Student: The target is the S1-like domain of chloroplast translation initiation factor IF-1 from Mesembryanthemum crystallinum. Its site spans several strands, nearby loops and a short stretch of helix. The binder is an antibody Fv, numbered sequentially along each chain.

Target: GGSPSVQEQKWIHEGVITESLPNGMFWVKLDNCEDLVLGYISGRIRRSFIRVLPGDRVKIEVSRYDSTRGRITYRLR

Starting design: VH: QVQLVQSGAEVKKPGASVKVSCKASGYTDAVSLDNWVRQAPGQGLEWMGDILLDFNSIQYDKKFQGRVTMTRDTSISTAYMELSRLRSDDTAVYYCARLLVDRKTRSVEDVWGQGTTVTVSS VL: DIQMTQSPSFLSASVGDRVTITCRASQGIYKYLAWYQQKPEKAPKRLIYAASTLDSGVPSRFSGSGSGTEFTLTISSLQPEDFATYYCQQNTYGGSTFGQGTKLEIK

Co-folded model of the target and the binder:
């Protein structure tokens, strides 16, 4: 159907993990903004034990209320 | 710069509950991950769980699942850990520990409260 | 559950000695490993995170190394104030586990 424009609570970006932090947090460099975002792995990734390491490409959902942090939802190849 | 101050010592009977508070002093915009760790007399450190409110993430060690609840009241900069159905082997010092990640400076700081002694006895 | 095993459990050494404490994980944890120091009647203090990153204010005589399943904490020249119990901690995405501790006594 039509445009779902009213749900602007999050934005999907792609980026590269640059540094690992404790407890599933990571610094992520976004592809097209040169921004560095504090990422946190999603519960799905955490439960699957998918390893996310520096150098990996990821999808990250960034909050519109604070674009400096986001939730890592998918590891890309 | 950030200090964590925990609530005072508690003496409880078996079957009761205890709620330990951990108040942060000092201002910060840092993302914070609260851990709760306990230490029985003469024993090592035991992780109980963590809460990362900024990302709606809470996890508990399986040993405490169903008996522990961790919360945070951001309006007063205070984290809470509540442990129910207390047993004598829950006698321990309970610590809050906060990992602070500053998104501007990229600093990572680990801060511990002074500990709260909980004694469970008949 | 990821089990963490430290060795030795107890160590006695002299001021100036080089001390090494090891920590073994029951499965691979990459570099999700921290080292803590705890003095009697005090809260633990983190020395190292991410296996080898020294926390701010921690003396340079402390260092950490390792990845995967085997990790070491080294004190290059033991000082009197280093009397303490040392713990490793894994902090992967699925929770956290501490080792059983290593008590270091100064002769």
């Amino acid at each position: 159907g039509g445009s779902p424009s009213v749900q602007e609570q999050k934005w999907i970006h792609e980026g590269v993990i640059t540094e690992s932090l404790p407890n599933g947090m990571f610094w992520v460099k976004l592809d097209n903004c040169e921004d560095l975002v504090l990422g946190y792995i999603s519960g799905r990734i955490r439960r699957s034990f998918i390893r996310v390491l520096p150098g990996d490409r990821v999808k990250i959902e960034v909050s519109r209320y604070d674009s400096t942090r986001g939730r890592i939802t998918y590891r890309l190849r | 710069q950030v200090q964590l101050v925990q609530s005072g010592a508690e003496v409880k009977k078996p079957g009761a509950s205890v709620k330990v508070s951990c108040k942060a002093s000092g201002y910060t915009d840092a993302v914070s991950l609260d851990n709760w760790v306990r230490q029985a007399p003469g024993q090592g450190l035991e992780w109980m769980g963590d809460i990362l409110l900024d990302f709606n993430s809470i996890q508990y060690d399986k040993k405490f699942q169903g008996r522990v609840t961790m919360t945070r009241d951001t309006s007063i900069s205070t984290a809470y850990m509540e442990l129910s159905r207390l047993r004598s082997d829950d006698t321990a010092v309970y610590y809050c520990a906060r990992l602070l990640v500053d998104r501007k400076t990229r600093s990572v700081e680990d801060v511990w409260g002074q500990g709260t002694t909980v004694t469970v006895s008949s | 559950d990821i089990q963490m095993t430290q060795s030795p459990s107890f160590l006695s050494a002299s001021v100036g000695d080089r001390v090494t404490i090891t920590c073994r994980a029951s499965q691979g944890i990459y570099k999700y490993l921290a080292w803590y120091q705890q003095k009697p009647e005090k809260a633990p203090k983190r020395l190292i995170y991410a296996a080898s990153t020294l926390d701010s204010g921690v003396p340079s005589r402390f260092s950490g190394s390792g990845s995967g399943t085997e990790f070491t904490l080294t004190i290059s020249s033991l000082q009197p104030e280093d009397f303490a119990t040392y713990y490793c901690q894994q902090n992967t995405y699925g929770g956290s586990t501490f080792g059983q501790g290593t008590k270091l006594e100064i002769k």

How do they fit together?

Tutor: The structures are computer models, and every effect on binding is predicted from them, not measured. The heavy chain covers target Met25, Trp27, Leu38 and Tyr40 and forms a salt bridge to target Arg69. Light-chain tyrosines meet target Pro22, Arg46 and Leu53, while heavy Asp50 and Gln59 hydrogen-bond to target Asn23.

Student: What happens in the trial of light G94Q, in CDR-L3?

Tutor: Computed binding hardly moves, so the starting design remains the current lead. Glycine only grazes target Arg46, whereas glutamine hydrogen-bonds to that residue's backbone and rests against both it and target Phe49. The contacts do not explain why this brings no gain.

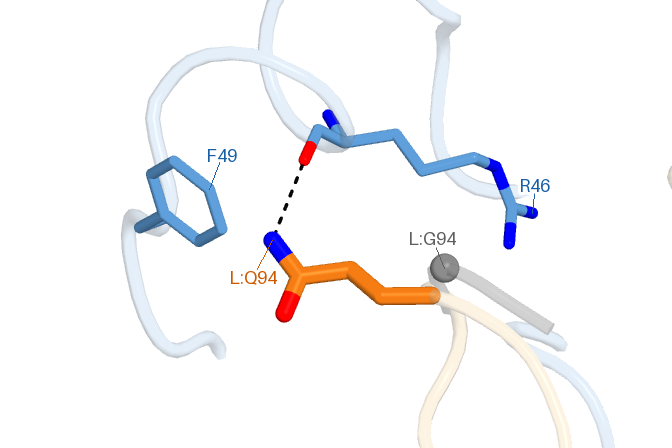
Light G94Q beside target Arg46 and Phe49, with the old side chain gray, the new one orange and target residues blue. Dashes in these pictures mark polar contacts in a single prediction; the description keeps to bonds found in a majority of the models.

Student: And light G94I?

Tutor: It is predicted to boost binding slightly and becomes the current lead. Isoleucine also lies against target Arg46 and Phe49, without the hydrogen bond. A nonpolar side chain may suit the aromatic ring and the arginine's carbon stem better than an amide, which is costly to strip of water.

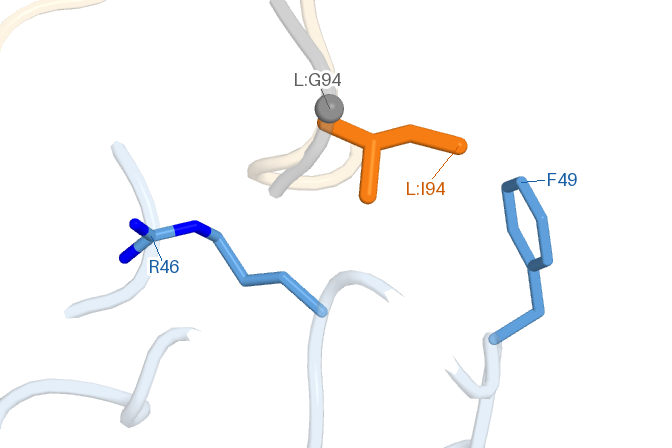
Light G94I with target Arg46 and Phe49.

Student: What about heavy R103S with light Y49F?

Tutor: Computed binding stays about level, and neither mutation is kept. In CDR-H3, serine gives up the salt bridge to target Asp66 but keeps the hydrogen bond to target Thr68 and removes a positive charge near target Arg69. In the light framework, phenylalanine retains target Pro22 but loses Leu21. These effects may cancel, or each may be small.

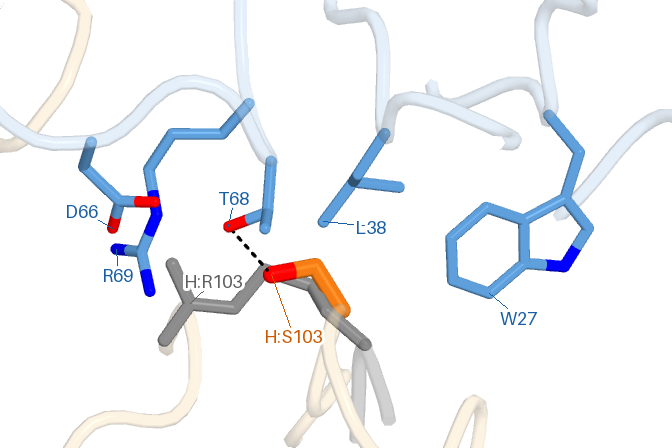
Heavy R103S among target Trp27, Leu38, Asp66, Thr68 and Arg69.

Student: How does light I94T fare?

Tutor: It is a comparable predicted binder, so isoleucine stays. Threonine touches target Arg46 but no longer Phe49, while hydrogen bonds appear elsewhere, including one from heavy Gln59 to target Arg46. Those may offset the lost nonpolar contact.

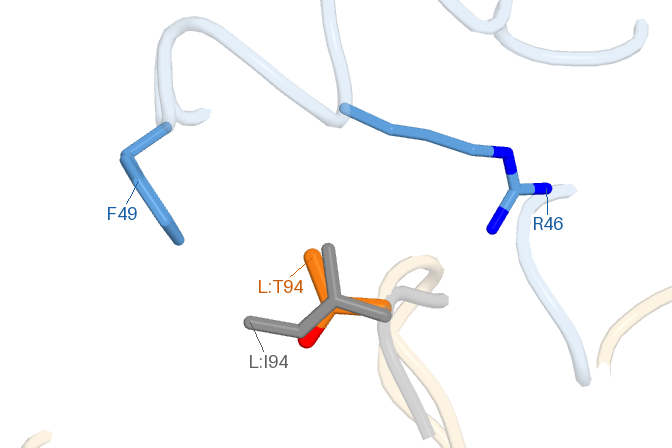
Light I94T near target Arg46 and Phe49.

Student: What does heavy R106F do in CDR-H3?

Tutor: It leaves computed binding essentially unchanged and is not adopted. Both side chains lean on target Trp27 and Leu36, suggesting that this contact does not require a charge. Elsewhere, heavy Leu33 gains contact with target Met25, but heavy Asp54 loses its salt bridge to target Arg69.

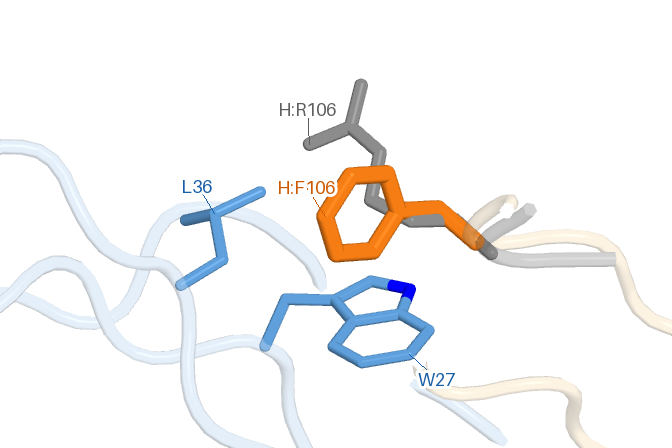
Heavy R106F with target Trp27 and Leu36.

Student: And heavy L33N, in CDR-H1?

Tutor: The complex is predicted to be about as stable as before, and leucine remains. Leucine sits against target Asn23; asparagine does too, adding a hydrogen bond to its backbone and contact with target Met25. The bond may merely repay the cost of burying a polar group.

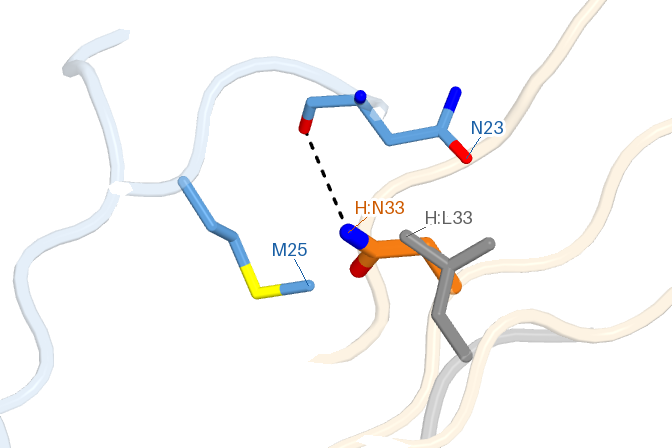
Heavy L33N beside target Asn23 and Met25.

Student: What comes of heavy S57R with light N91Y?

Tutor: The pair is predicted to destabilize the complex and is dropped. Heavy Ser57, in CDR-H2, touches and hydrogen-bonds to target Tyr40. Arginine loses that and brings positive charge close to target Arg46 and Arg71. Light Tyr91 trades asparagine's hydrogen bond to target Asn23 for contact with target Leu21 and Pro22. Repulsion and lost bonds are plausible causes, but this trial cannot separate the mutations.

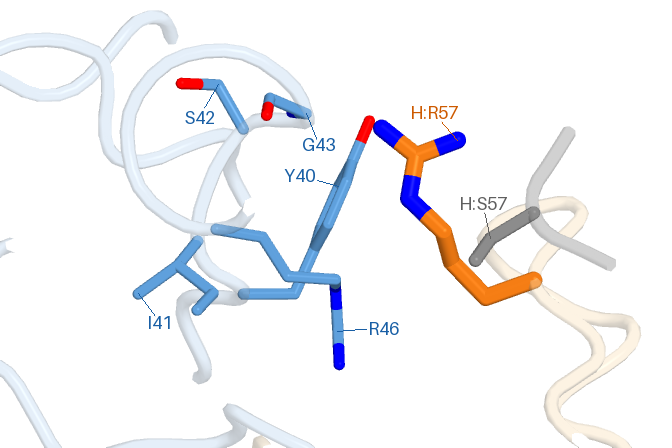
Heavy S57R with target Tyr40, Ile41, Ser42, Gly43 and Arg46.

Student: How about heavy L33E/R106K?

Tutor: Computed binding goes down, so the current lead stands. Lysine preserves arginine's contacts with target Trp27 and Leu36. Glutamate adds contact with target Met25 and a hydrogen bond to target Asn23, but heavy Asp50 loses its own bond to that asparagine. Since neutral asparagine is tolerated at heavy 33, burying a charge there may be costly, though neither mutation is tested alone.

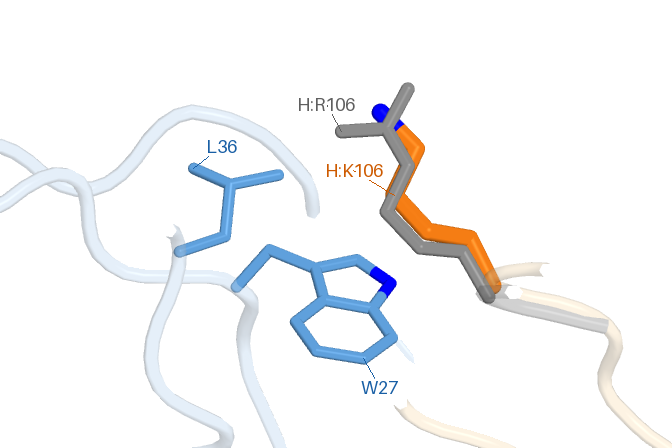
Heavy R106K next to target Trp27 and Leu36.

Student: What is the result of light S96Y, in CDR-L3?

Tutor: It is a better predicted binder and becomes the current lead. Serine has no lasting contact with the target, whereas tyrosine reaches target Asn23. Heavy Leu33 also gains target Met25 and heavy Gln59 bonds to target Arg46, although light Asn91 lets go of target Asn23. The ring probably fills space that serine leaves empty.

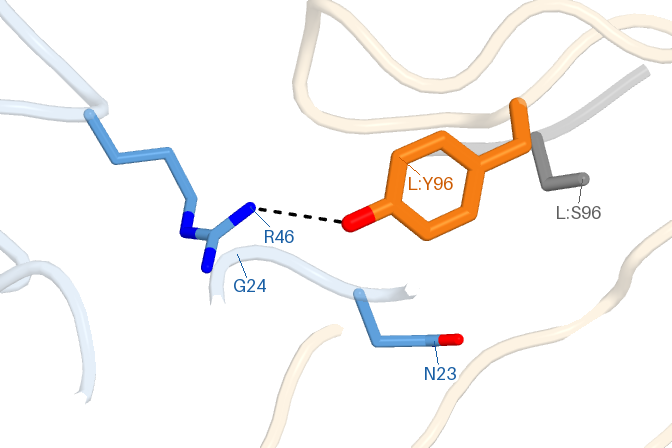
Light S96Y with target Asn23, Gly24 and Arg46.

Student: And light Y96W at the same position?

Tutor: That is predicted to diminish binding, so tyrosine is retained. Tryptophan still touches target Asn23 and even hydrogen-bonds to it, but heavy Asn35 loses its bond to that residue and heavy Leu33 loses target Met25. The larger ring may crowd its neighbours.

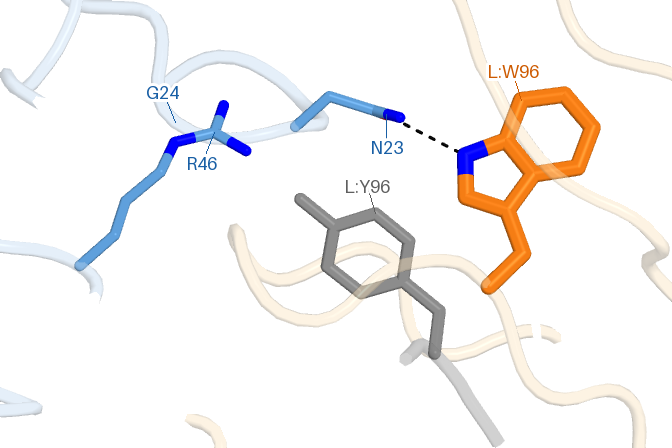
Light Y96W near target Asn23, Gly24 and Arg46.

Student: What does heavy R103W give?

Tutor: A poorer predicted binder, which is set aside. Tryptophan stays against target Trp27 and Thr68 but loses arginine's contact with target Leu38, salt bridge to Asp66 and hydrogen bond to Thr68. Light Tyr96 also parts from target Asn23. The serine variant lacks that salt bridge too and holds level, so awkward bulk seems the likelier cause.

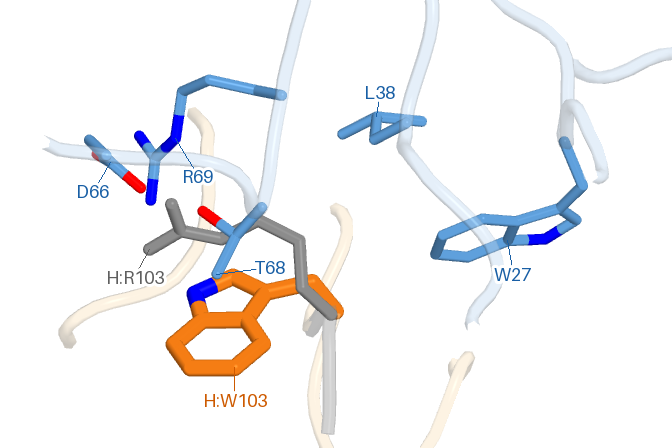
Heavy R103W among target Trp27, Leu38, Asp66, Thr68 and Arg69.

Student: What about light Y49V, in the framework?

Tutor: Computed binding goes down, and the mutation is discarded. Tyrosine covers target Leu21 and Pro22, while valine only brushes the proline. Aromatic rings often stack well on proline, and valine is probably too short to substitute.

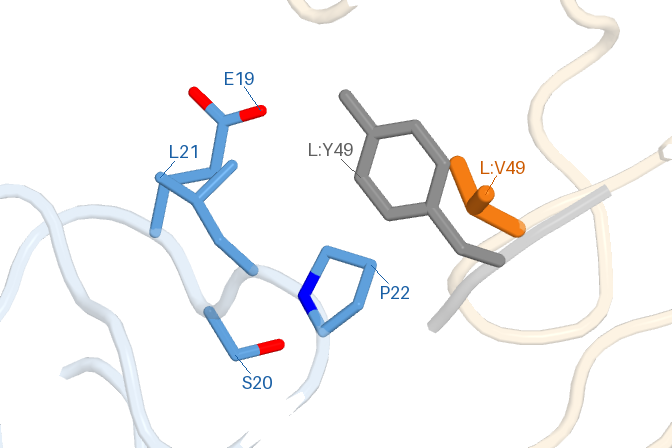
Light Y49V with target Glu19, Ser20, Leu21 and Pro22.

Student: And light Y49H?

Tutor: It too is predicted to destabilize the complex, so tyrosine stays. Histidine keeps both target Leu21 and Pro22, so its own contacts do not explain the result. Given that the phenylalanine variant holds level, a larger, less polar ring than histidine's may be preferred.

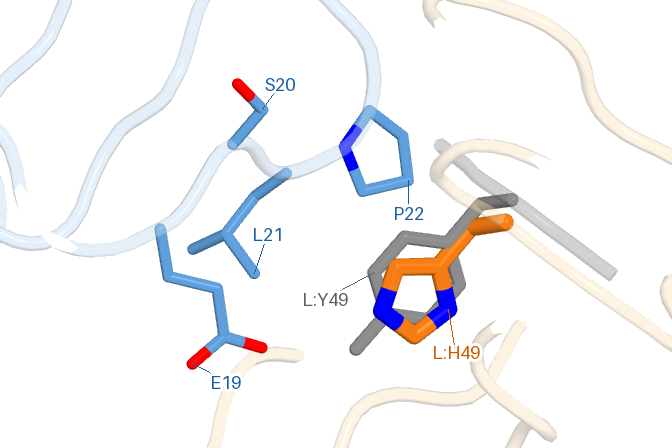
Light Y49H beside target Glu19, Ser20, Leu21 and Pro22.

Student: How does heavy D29S/R103P turn out?

Tutor: Computed binding goes up slightly, making this the current lead. Neither aspartate nor serine at heavy 29, in CDR-H1, contacts the target consistently. Proline stays against target Leu38 and Thr68, giving up target Trp27, the salt bridge to Asp66 and the hydrogen bond to Thr68. It also removes the like charge near target Arg69 and may stiffen the loop. Either effect could help, but the gain cannot be assigned to one mutation.

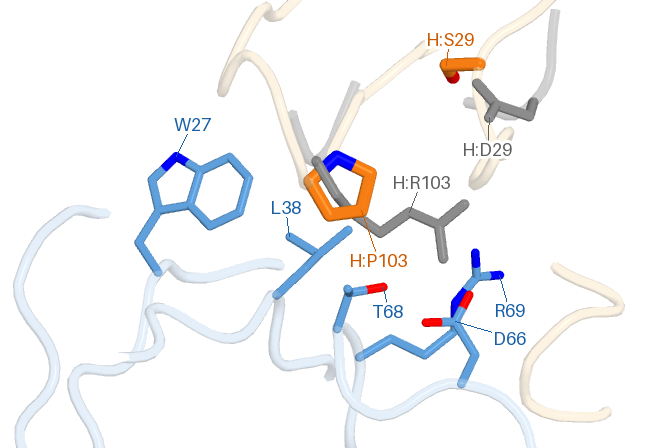
Heavy D29S/R103P with target Trp27, Leu38, Asp66, Thr68 and Arg69.

Student: What happens with heavy N35H, in CDR-H1?

Tutor: It is predicted to diminish binding and is not kept. Asparagine hydrogen-bonds to target Asn23, which histidine scarcely meets. Heavy Asp50, Phe55 and Ser57 also lose hydrogen bonds to target Asn23, Arg71 and Tyr40, respectively, suggesting that the bulkier ring disturbs the surrounding fit.

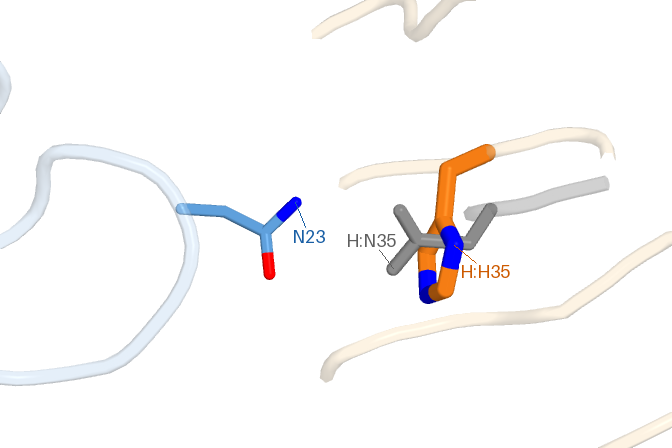
Heavy N35H next to target Asn23.

Student: Which design comes out best overall?

Tutor: The one carrying heavy D29S/R103P and light G94I/S96Y. It is a far better predicted binder than the start, though confidence in its modelled interface is moderate.

Final design: VH: QVQLVQSGAEVKKPGASVKVSCKASGYTSAVSLDNWVRQAPGQGLEWMGDILLDFNSIQYDKKFQGRVTMTRDTSISTAYMELSRLRSDDTAVYYCARLLVDPKTRSVEDVWGQGTTVTVSS VL: DIQMTQSPSFLSASVGDRVTITCRASQGIYKYLAWYQQKPEKAPKRLIYAASTLDSGVPSRFSGSGSGTEFTLTISSLQPEDFATYYCQQNTYIGYTFGQGTKLEIK

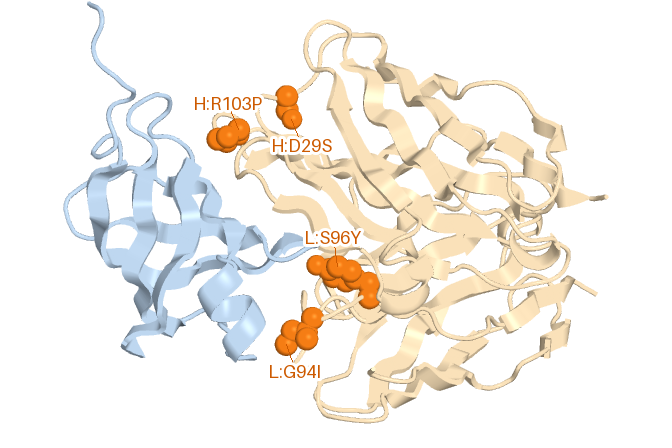
The whole final complex, with the target pale blue, the binder pale orange and side chains that differ from the start as orange spheres.

Student: So what does this target want from a binder?

Tutor: The predictions favor enclosing target Asn23 with compact hydrogen-bonding partners, heavy Asn35 and Asp50, and a tyrosine at light 96. They favor tyrosine, or perhaps phenylalanine, at light 49 over target Pro22, and slightly prefer isoleucine at light 94 beside target Phe49. Heavy 103 accepts compact serine or proline, each seen only alongside another mutation, while heavy 33 and 106 allow some variety. Heavy Phe55 and light Tyr32 and Tyr93 supply broad aromatic contact in the model, though no trial tests them.

The predictions argue against extra bulk at heavy 35, tryptophan at light 96 or heavy 103, and valine or histidine at light 49. Less certainly, they favor keeping small, polar heavy Ser57 by target Tyr40, avoiding positive charge there and negative charge at heavy 33. Throughout, they appear to reward filling open space while preserving the bonds from heavy Asn35 and Asp50 more than simply adding a hydrogen bond.